Changing a minibinder against a Pediococcus head-tail connector protein

The target is a head-tail connector protein from Pediococcus, possibly one domain of it: MKNIPDDIYKAMNEMLHDSVRIPIGVDDGLLNQYLKASSSYVLTYTGTADTVINDDRFIFLCVELASFLYENRTTQVKDIPAPLKMVMDQLALNGFNSVKQEV

The starting design is a 79-residue minibinder: FPFDYGDYDLSDRELRRNIRDFLREMEDLRREYLRDPRVDKDDARALFDYFRDRIERAEQALGFFNQRRVFLIALEGLR

Predicted structure:
């Protein structure tokens, strides 16, 4: 279970459609599959769903990963690009270092 | 959860100018990072090559700004 708030997921979906130049209402099911796969991967990789979901970097990363996977869906993408793994590593550190979430 | 940076109302010409300006900034950063002995050069090259390719192809402002943000996060990982 993802536990991504609906408003955050809606924002990610709108950003994804814009990033790949596909209007809302077109390929919604397909793009949703990529967004769900990318968000699930990031949450699993980082291991800290509660703190990661509140980090704006989570939104940016999920959209870039989903758009990359969508745009390369007809090629042999065998692994997540190393630059995106670097971002996941940064997100994982911020998830464990939740001091910045002081309120 | 909107962050305001993704809602820029840019014309196509303004977008291409912003992209060109940022690609030039990335070129400067690339030289700086490849010169830094603490930076893994293969990781830096992969990072800059990936985002340069993605950003130069951006056709929407929101996509460009998202890619720029993710690039800056990745850059922090090189330190």
């Amino acid at each position: 279970m993802k536990n991504i708030p609906d408003d955050i997921y809606k924002a990610m979906n709108e950003m994804l459609h814009d990033s790949v130049r596909i209007p809302i209402g077109v390929d919604d099911g397909l793009l949703n599959q990529y967004l769900k796969a990318s968000s699930s991967y990031v949450l699993t990789y980082t291991g800290t769903a509660d703190t990661v979901i509140n980090d704006d970097r989570f939104i940016f990363l999920c959209v870039e990963l989903a758009s990359f996977l969508y745009e390369n869906r007809t090629t042999q993408v065998k692994d997540i690009p190393a630059p995106l793994k670097m971002v996941m590593d940064q997100l994982a550190l911020n998830g464990f270092n939740s001091v910045k979430q002081e309120v | 959860f909107p962050f305001d940076y993704g809602d820029y109302d840019l014309s196509d010409r303004e977008l291409r100018r912003n992209i060109r300006d940022f690609l030039r900034e990335m070129e400067d950063l690339r030289r700086e990072y490849l010169r830094d002995p603490r930076v893994d050069k293969d990781d830096a090259r992969a990072l800059f090559d990936y985002f340069r390719d993605r950003i130069e192809r951006a056709e929407q402002a929101l996509g460009f700004f998202n890619q720029r943000r993710v690039f800056l996060i990745a850059l922090e990982g090189l330190r």

All the structures and binding outcomes here come from computation, and none has been measured.

The site is mostly helical. The target offers nonpolar surface around M15, I59 and F60 and around P83, M86 and V87, along with acidic D18, D56, E64 and E71 and basic R21. The binder faces it with its second and third helices, the loop between them and its N-terminal loop.

What happens with F3M/E59H? Binder F3 rests against target M15, I59 and F60, while binder E59 forms a salt bridge with target R21.

Result: Predicted affinity rises sharply, and this becomes the best design so far. The pose shifts. M3 has no stable contact, and binder F1 now reaches target I59. H59 meets target D18 and hydrogen-bonds to R21. Histidine may suit this mixed-charge patch better than glutamate, though neither change is tested alone.

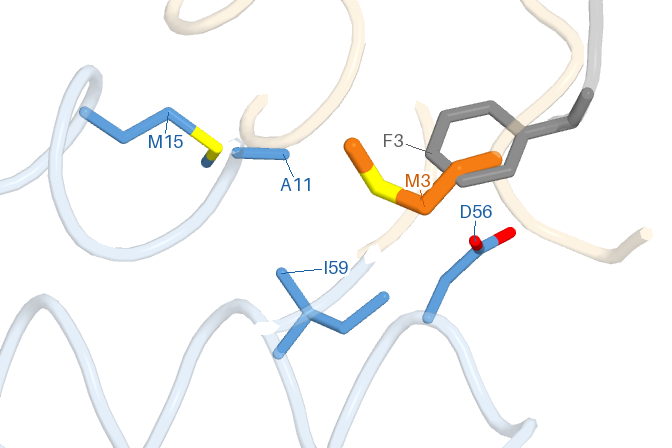
F3M near target M15 and I59, with the old binder overlaid on the new pose, the old side chain gray, the new orange and target residues blue. Each close-up shows one of several predicted models, with close polar atoms joined by dashes; a bond that most other predictions lack is treated as absent in the text.

How does E56R/N66F fare? Binder E56 has no lasting contact; N66 touches target M15 and F60 and hydrogen-bonds to the backbone of target D56.

Result: The modelled interface deteriorates greatly. R56 finds no partner, and F66 lies against target M15, D56, I59 and F60. The added contact may not repay the lost hydrogen bond.

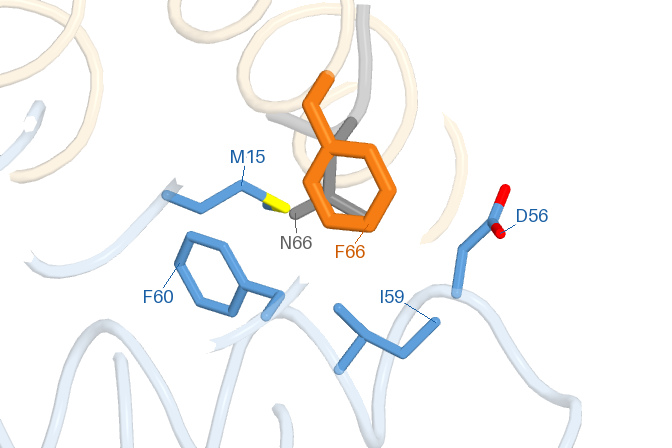
N66F beside target M15, D56, I59 and F60.

What about D43K/R57N? Binder D43 touches target M86, and binder R57 sits near the like charge of target R21.

Result: Predicted affinity falls steeply, and the candidate cannot be placed reliably. Removing an apparent repulsion is not enough here, and no contacts are available to explain why.

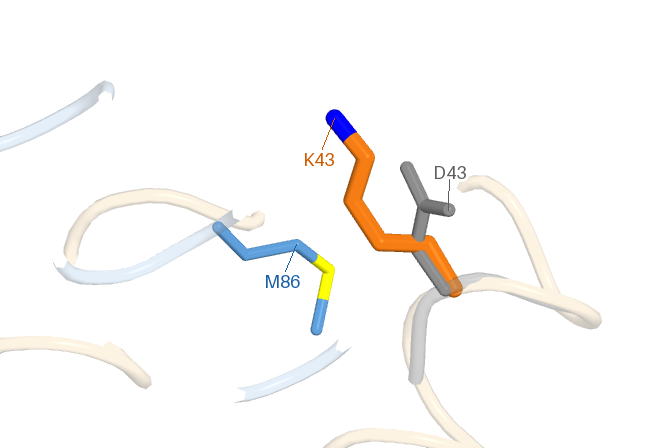
D43K near target M86, overlaid on the earlier pose.

What follows from L47R/L62M? Binder L47 in helix 2 contacts target M86, and L62 in helix 3 contacts target M15.

Result: There is a large fall in predicted affinity, with no dependable pose. A charge facing nonpolar surface is a plausible cause, although M62 may contribute.

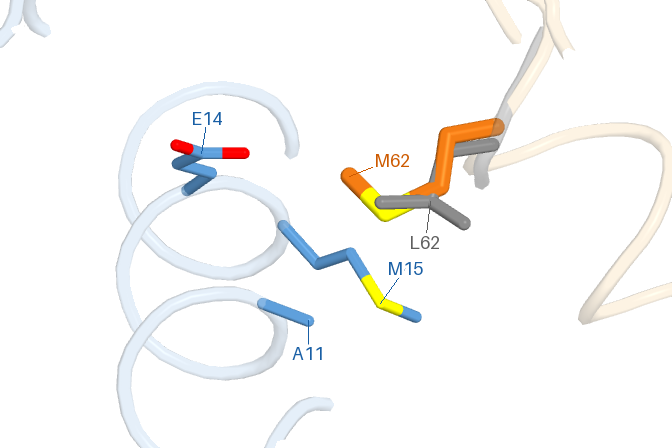
L62M near target A11, E14 and M15, overlaid on the earlier pose.

And F51S/H59F? Binder F51 leans on target F60, while H59 touches target D18 and hydrogen-bonds to R21.

Result: The modelled interface deteriorates severely, leaving the placement uncertain. Serine gives up an aromatic contact and phenylalanine cannot make histidine's hydrogen bond, so either could be responsible.

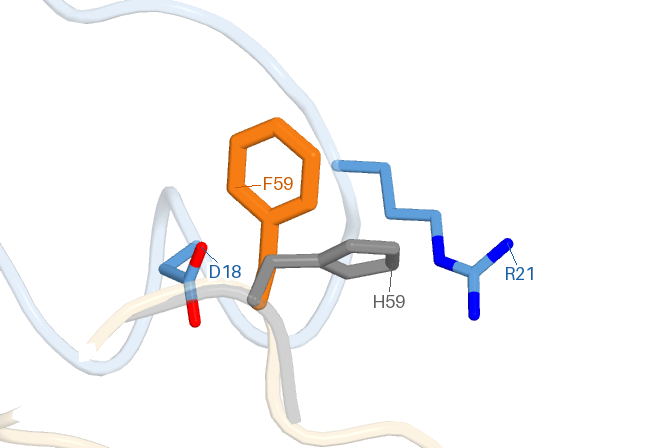
H59F near target D18 and R21, overlaid on the earlier pose.

What would A46Y/N66W do? Binder A46 grazes target P83, and N66 bonds to the backbone of target D56.

Result: Predicted affinity falls a long way, and no clear pose emerges. This second loss with a ring at 66 suggests that the position suits a small polar side chain.

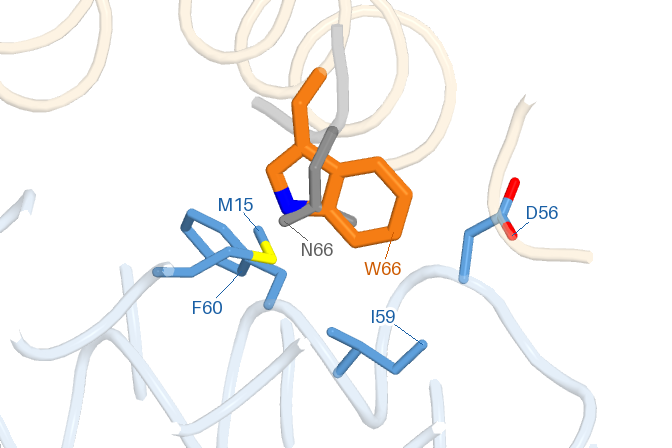
N66W beside target M15, D56, I59 and F60.

Where does R54Q/R57E lead? Binder R54 hydrogen-bonds to target S19 and pairs with E64; binder R57 lies near target R21.

Result: The modelled interface deteriorates greatly, with no trustworthy pose. Losing the salt bridge and adding negative charge near an acidic surface probably outweigh any attraction to target R21.

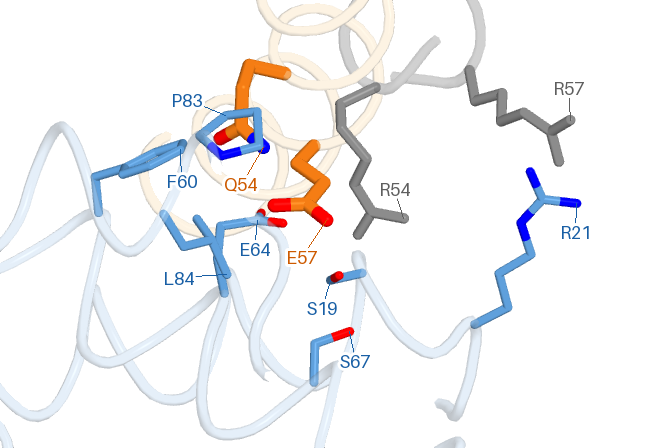
R54Q/R57E near target S19, R21 and E64, overlaid on the earlier pose.

What do you expect of M3F/Q67Y? Binder M3 has no stable partner, and Q67 in helix 3 touches target F60.

Result: Predicted affinity rises, and both changes are carried forward. The restored F3 meets target I8, D56 and I59. Y67 keeps the contact with target F60 and hydrogen-bonds to E64. A ring tipped with a hydroxyl seems suited to this border between nonpolar and acidic surface, though the credit cannot be divided.

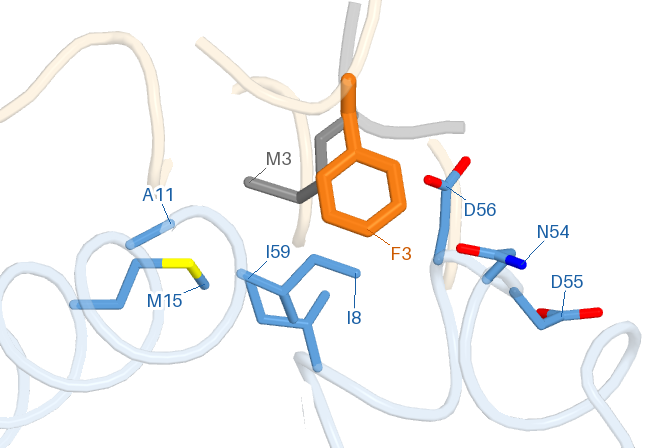
M3F among target I8, D56 and I59.

How about H59D/N66F? Binder H59 touches target R21 and bonds through its backbone to D18. N66 touches target M15 and bonds to the D56 backbone.

Result: The modelled interface deteriorates. D59 gains a salt bridge to target R21 and F66 meets target M15, I59 and F60, but binder L62 and R69 lose contacts. The ring may unsettle helix 3.

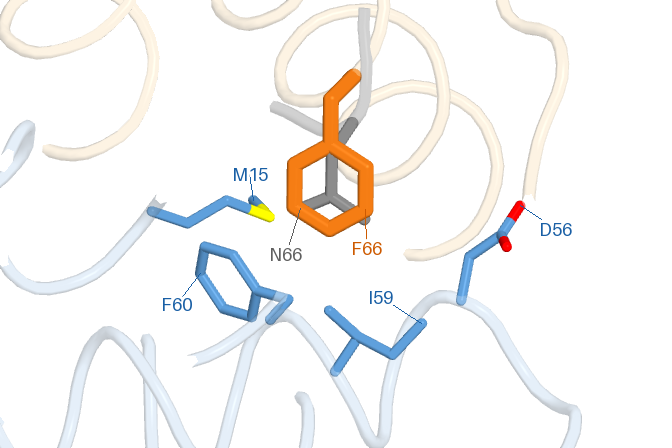
N66F with target M15, D56, I59 and F60.

And if the pair is G6R/N66F? Binder G6, in the N-terminal loop, has no regular contact, while N66 holds its bond to target D56.

Result: Predicted affinity falls. R6 engages nothing steadily, and F66 touches target M15, D56, I59 and F60, while binder F3, H59 and L62 lose interactions. N66F has now lost with three different partners, which implicates it without isolating it.

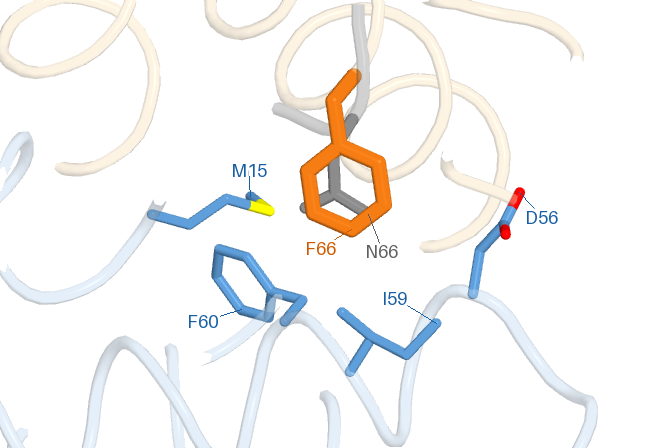
N66F facing target M15, D56, I59 and F60.

What comes of R54E/R57A? Binder R54 forms a salt bridge with target E64, and binder R57 lies against target R21.

Result: The modelled interface deteriorates. E54 sits close to target E64, and A57 only brushes target R21. Turning attraction into repulsion is the likely cost, though the contacts do not explain why the loss is milder than with R54Q/R57E.

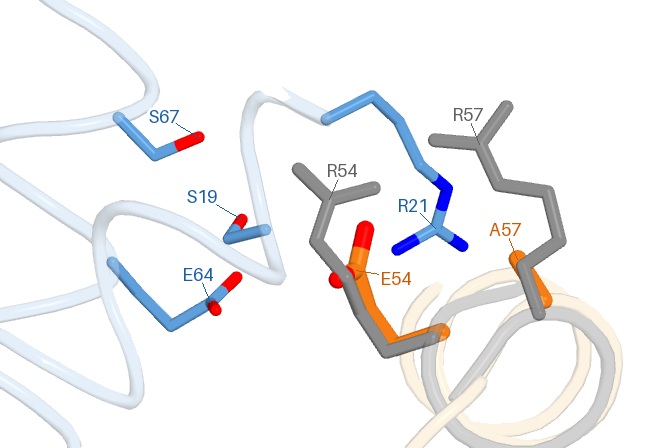
R54E/R57A near target S19, R21, E64 and S67.

How does Y5R/A58K compare? Binder Y5 touches and hydrogen-bonds to target D56, and A58 just reaches target D18.

Result: Predicted affinity falls sharply, and the pose is unresolved. Positive charges near acids are no guarantee; losing the tyrosine's fit may matter more.

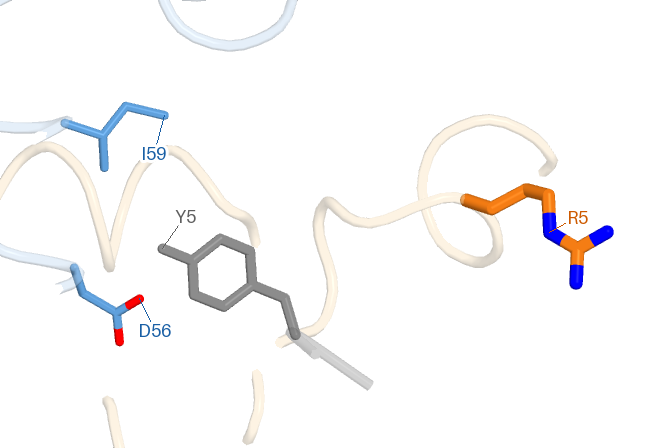
Y5R near target D56 and I59, overlaid on the earlier pose.

What of A46R/A58L? Binder A46 in helix 2 rests on target P83, and loop residue A58 skims target D18.

Result: The modelled interface improves, giving a new best design so far. R46 stays on target P83, and L58 makes fuller contact with target D18. Binder R54 adds bonds to target S19 and E71, and the backbone of binder Q60 bonds to target D18, although binder Y50 loses some packing. The pair may seat this polar network better.

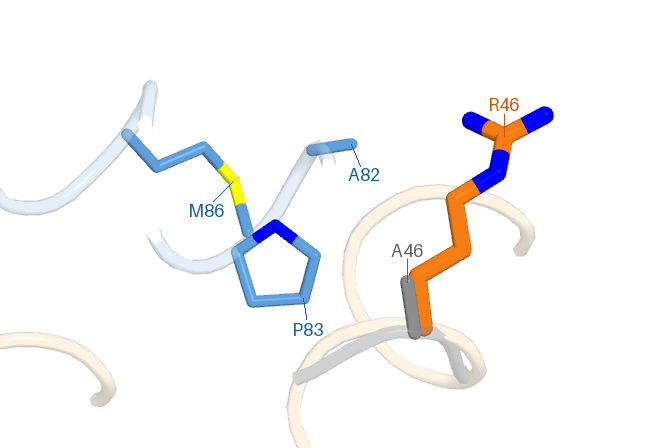
A46R beside target A82, P83 and M86.

What happens with R57K/L58F? Binder R57 now touches target R21, bonds to the S19 backbone and pairs with E71. L58 rests on target D18.

Result: Predicted affinity falls steeply. K57 retains only a glancing contact with target R21, while F58 meets target D18 and S19. Lysine keeps the charge but probably cannot reproduce arginine's spread of hydrogen bonds; the bulkier ring may also interfere.

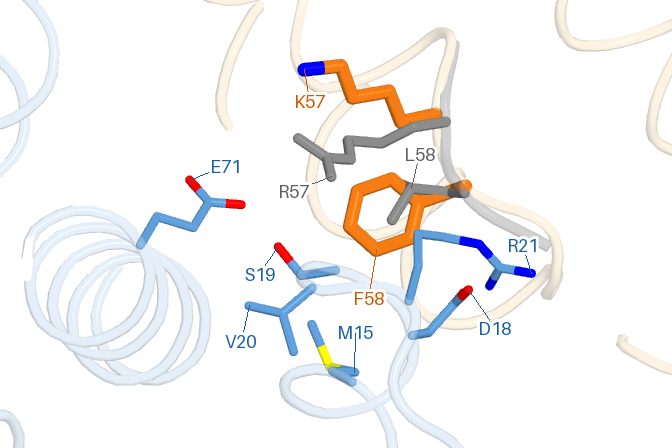
R57K/L58F among target D18, S19, R21 and E71.

How does R46Y/L62Y turn out? Binder R46 contacts target P83, and L62 contacts target A11 and M15.

Result: Predicted affinity is essentially unchanged, and the candidate is not kept. Y46 touches target A82 and P83, and Y62 keeps leucine's partners. Both sites appear tolerant, which casts further suspicion on N66W in the earlier pairing with A46Y.

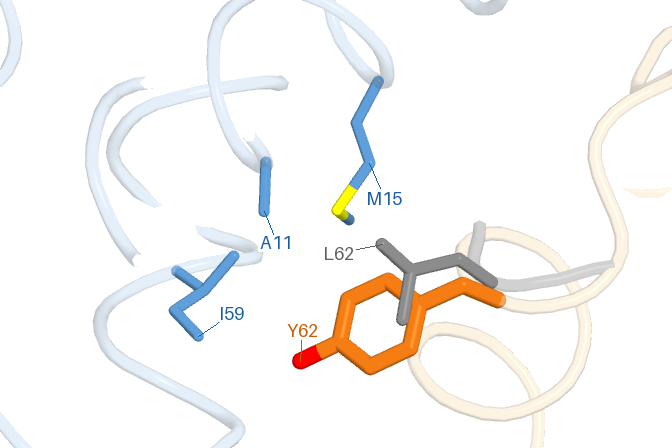
L62Y beside target A11, M15 and I59.

What does L47I/A74I bring? Binder L47 lightly contacts target P83 and M86, and A74 grazes target V87 and Q90.

Result: The modelled interface holds about level, and the best design so far stays. I47 rests on target M86 and I74 on target M86, V87 and Q90, so closer packing here brings no evident benefit.

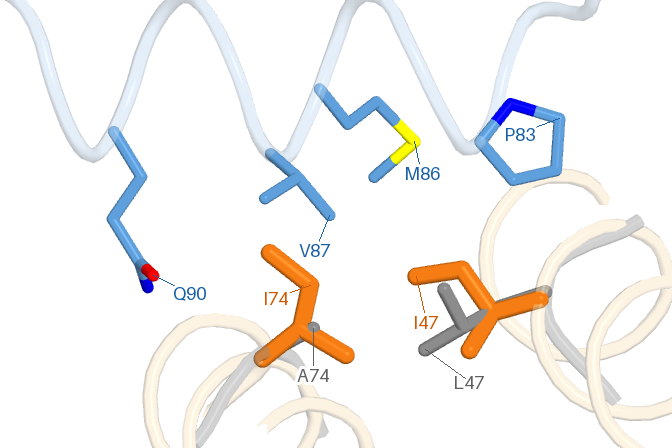
L47I/A74I near target P83, M86, V87 and Q90.

The best design overall, far above the start in predicted affinity, carries A46R/A58L/E59H/Q67Y, with F3 restored: FPFDYGDYDLSDRELRRNIRDFLREMEDLRREYLRDPRVDKDDARRLFDYFRDRIERLHQALGFFNYRRVFLIALEGLR

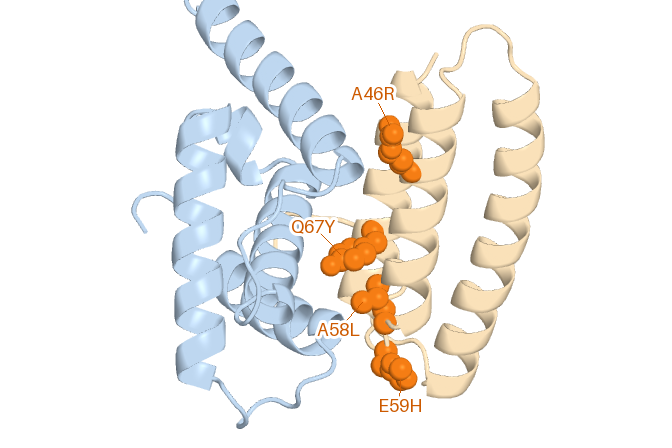
The final complex, with the target pale blue, the binder pale orange and side chains that differ from the start as orange spheres.

What, then, does this target want? The predictions favor aromatic and nonpolar side chains over its hydrophobic surface: binder F1 and F3 at target I59, F51 at target F60, and a leucine, or apparently a tyrosine, at 62 against target A11 and M15. Where that surface meets an acid they favor tyrosine, with Y5 bonding to target D56, and Y50 and Y67 to target E64. For the polar patch they favor arginines at binder 54 and 57, which between them engage target S19, E64 and E71, followed by L58 and H59 at target D18 and R21. At binder 66 they favor asparagine, bonded to the target backbone.

The predictions argue against rings at binder 66, replacing either of those arginines, and trading the packing of Y5, L47 or F51 for charged or small polar side chains. Because the changes all come in pairs, each preference for a single position remains an inference.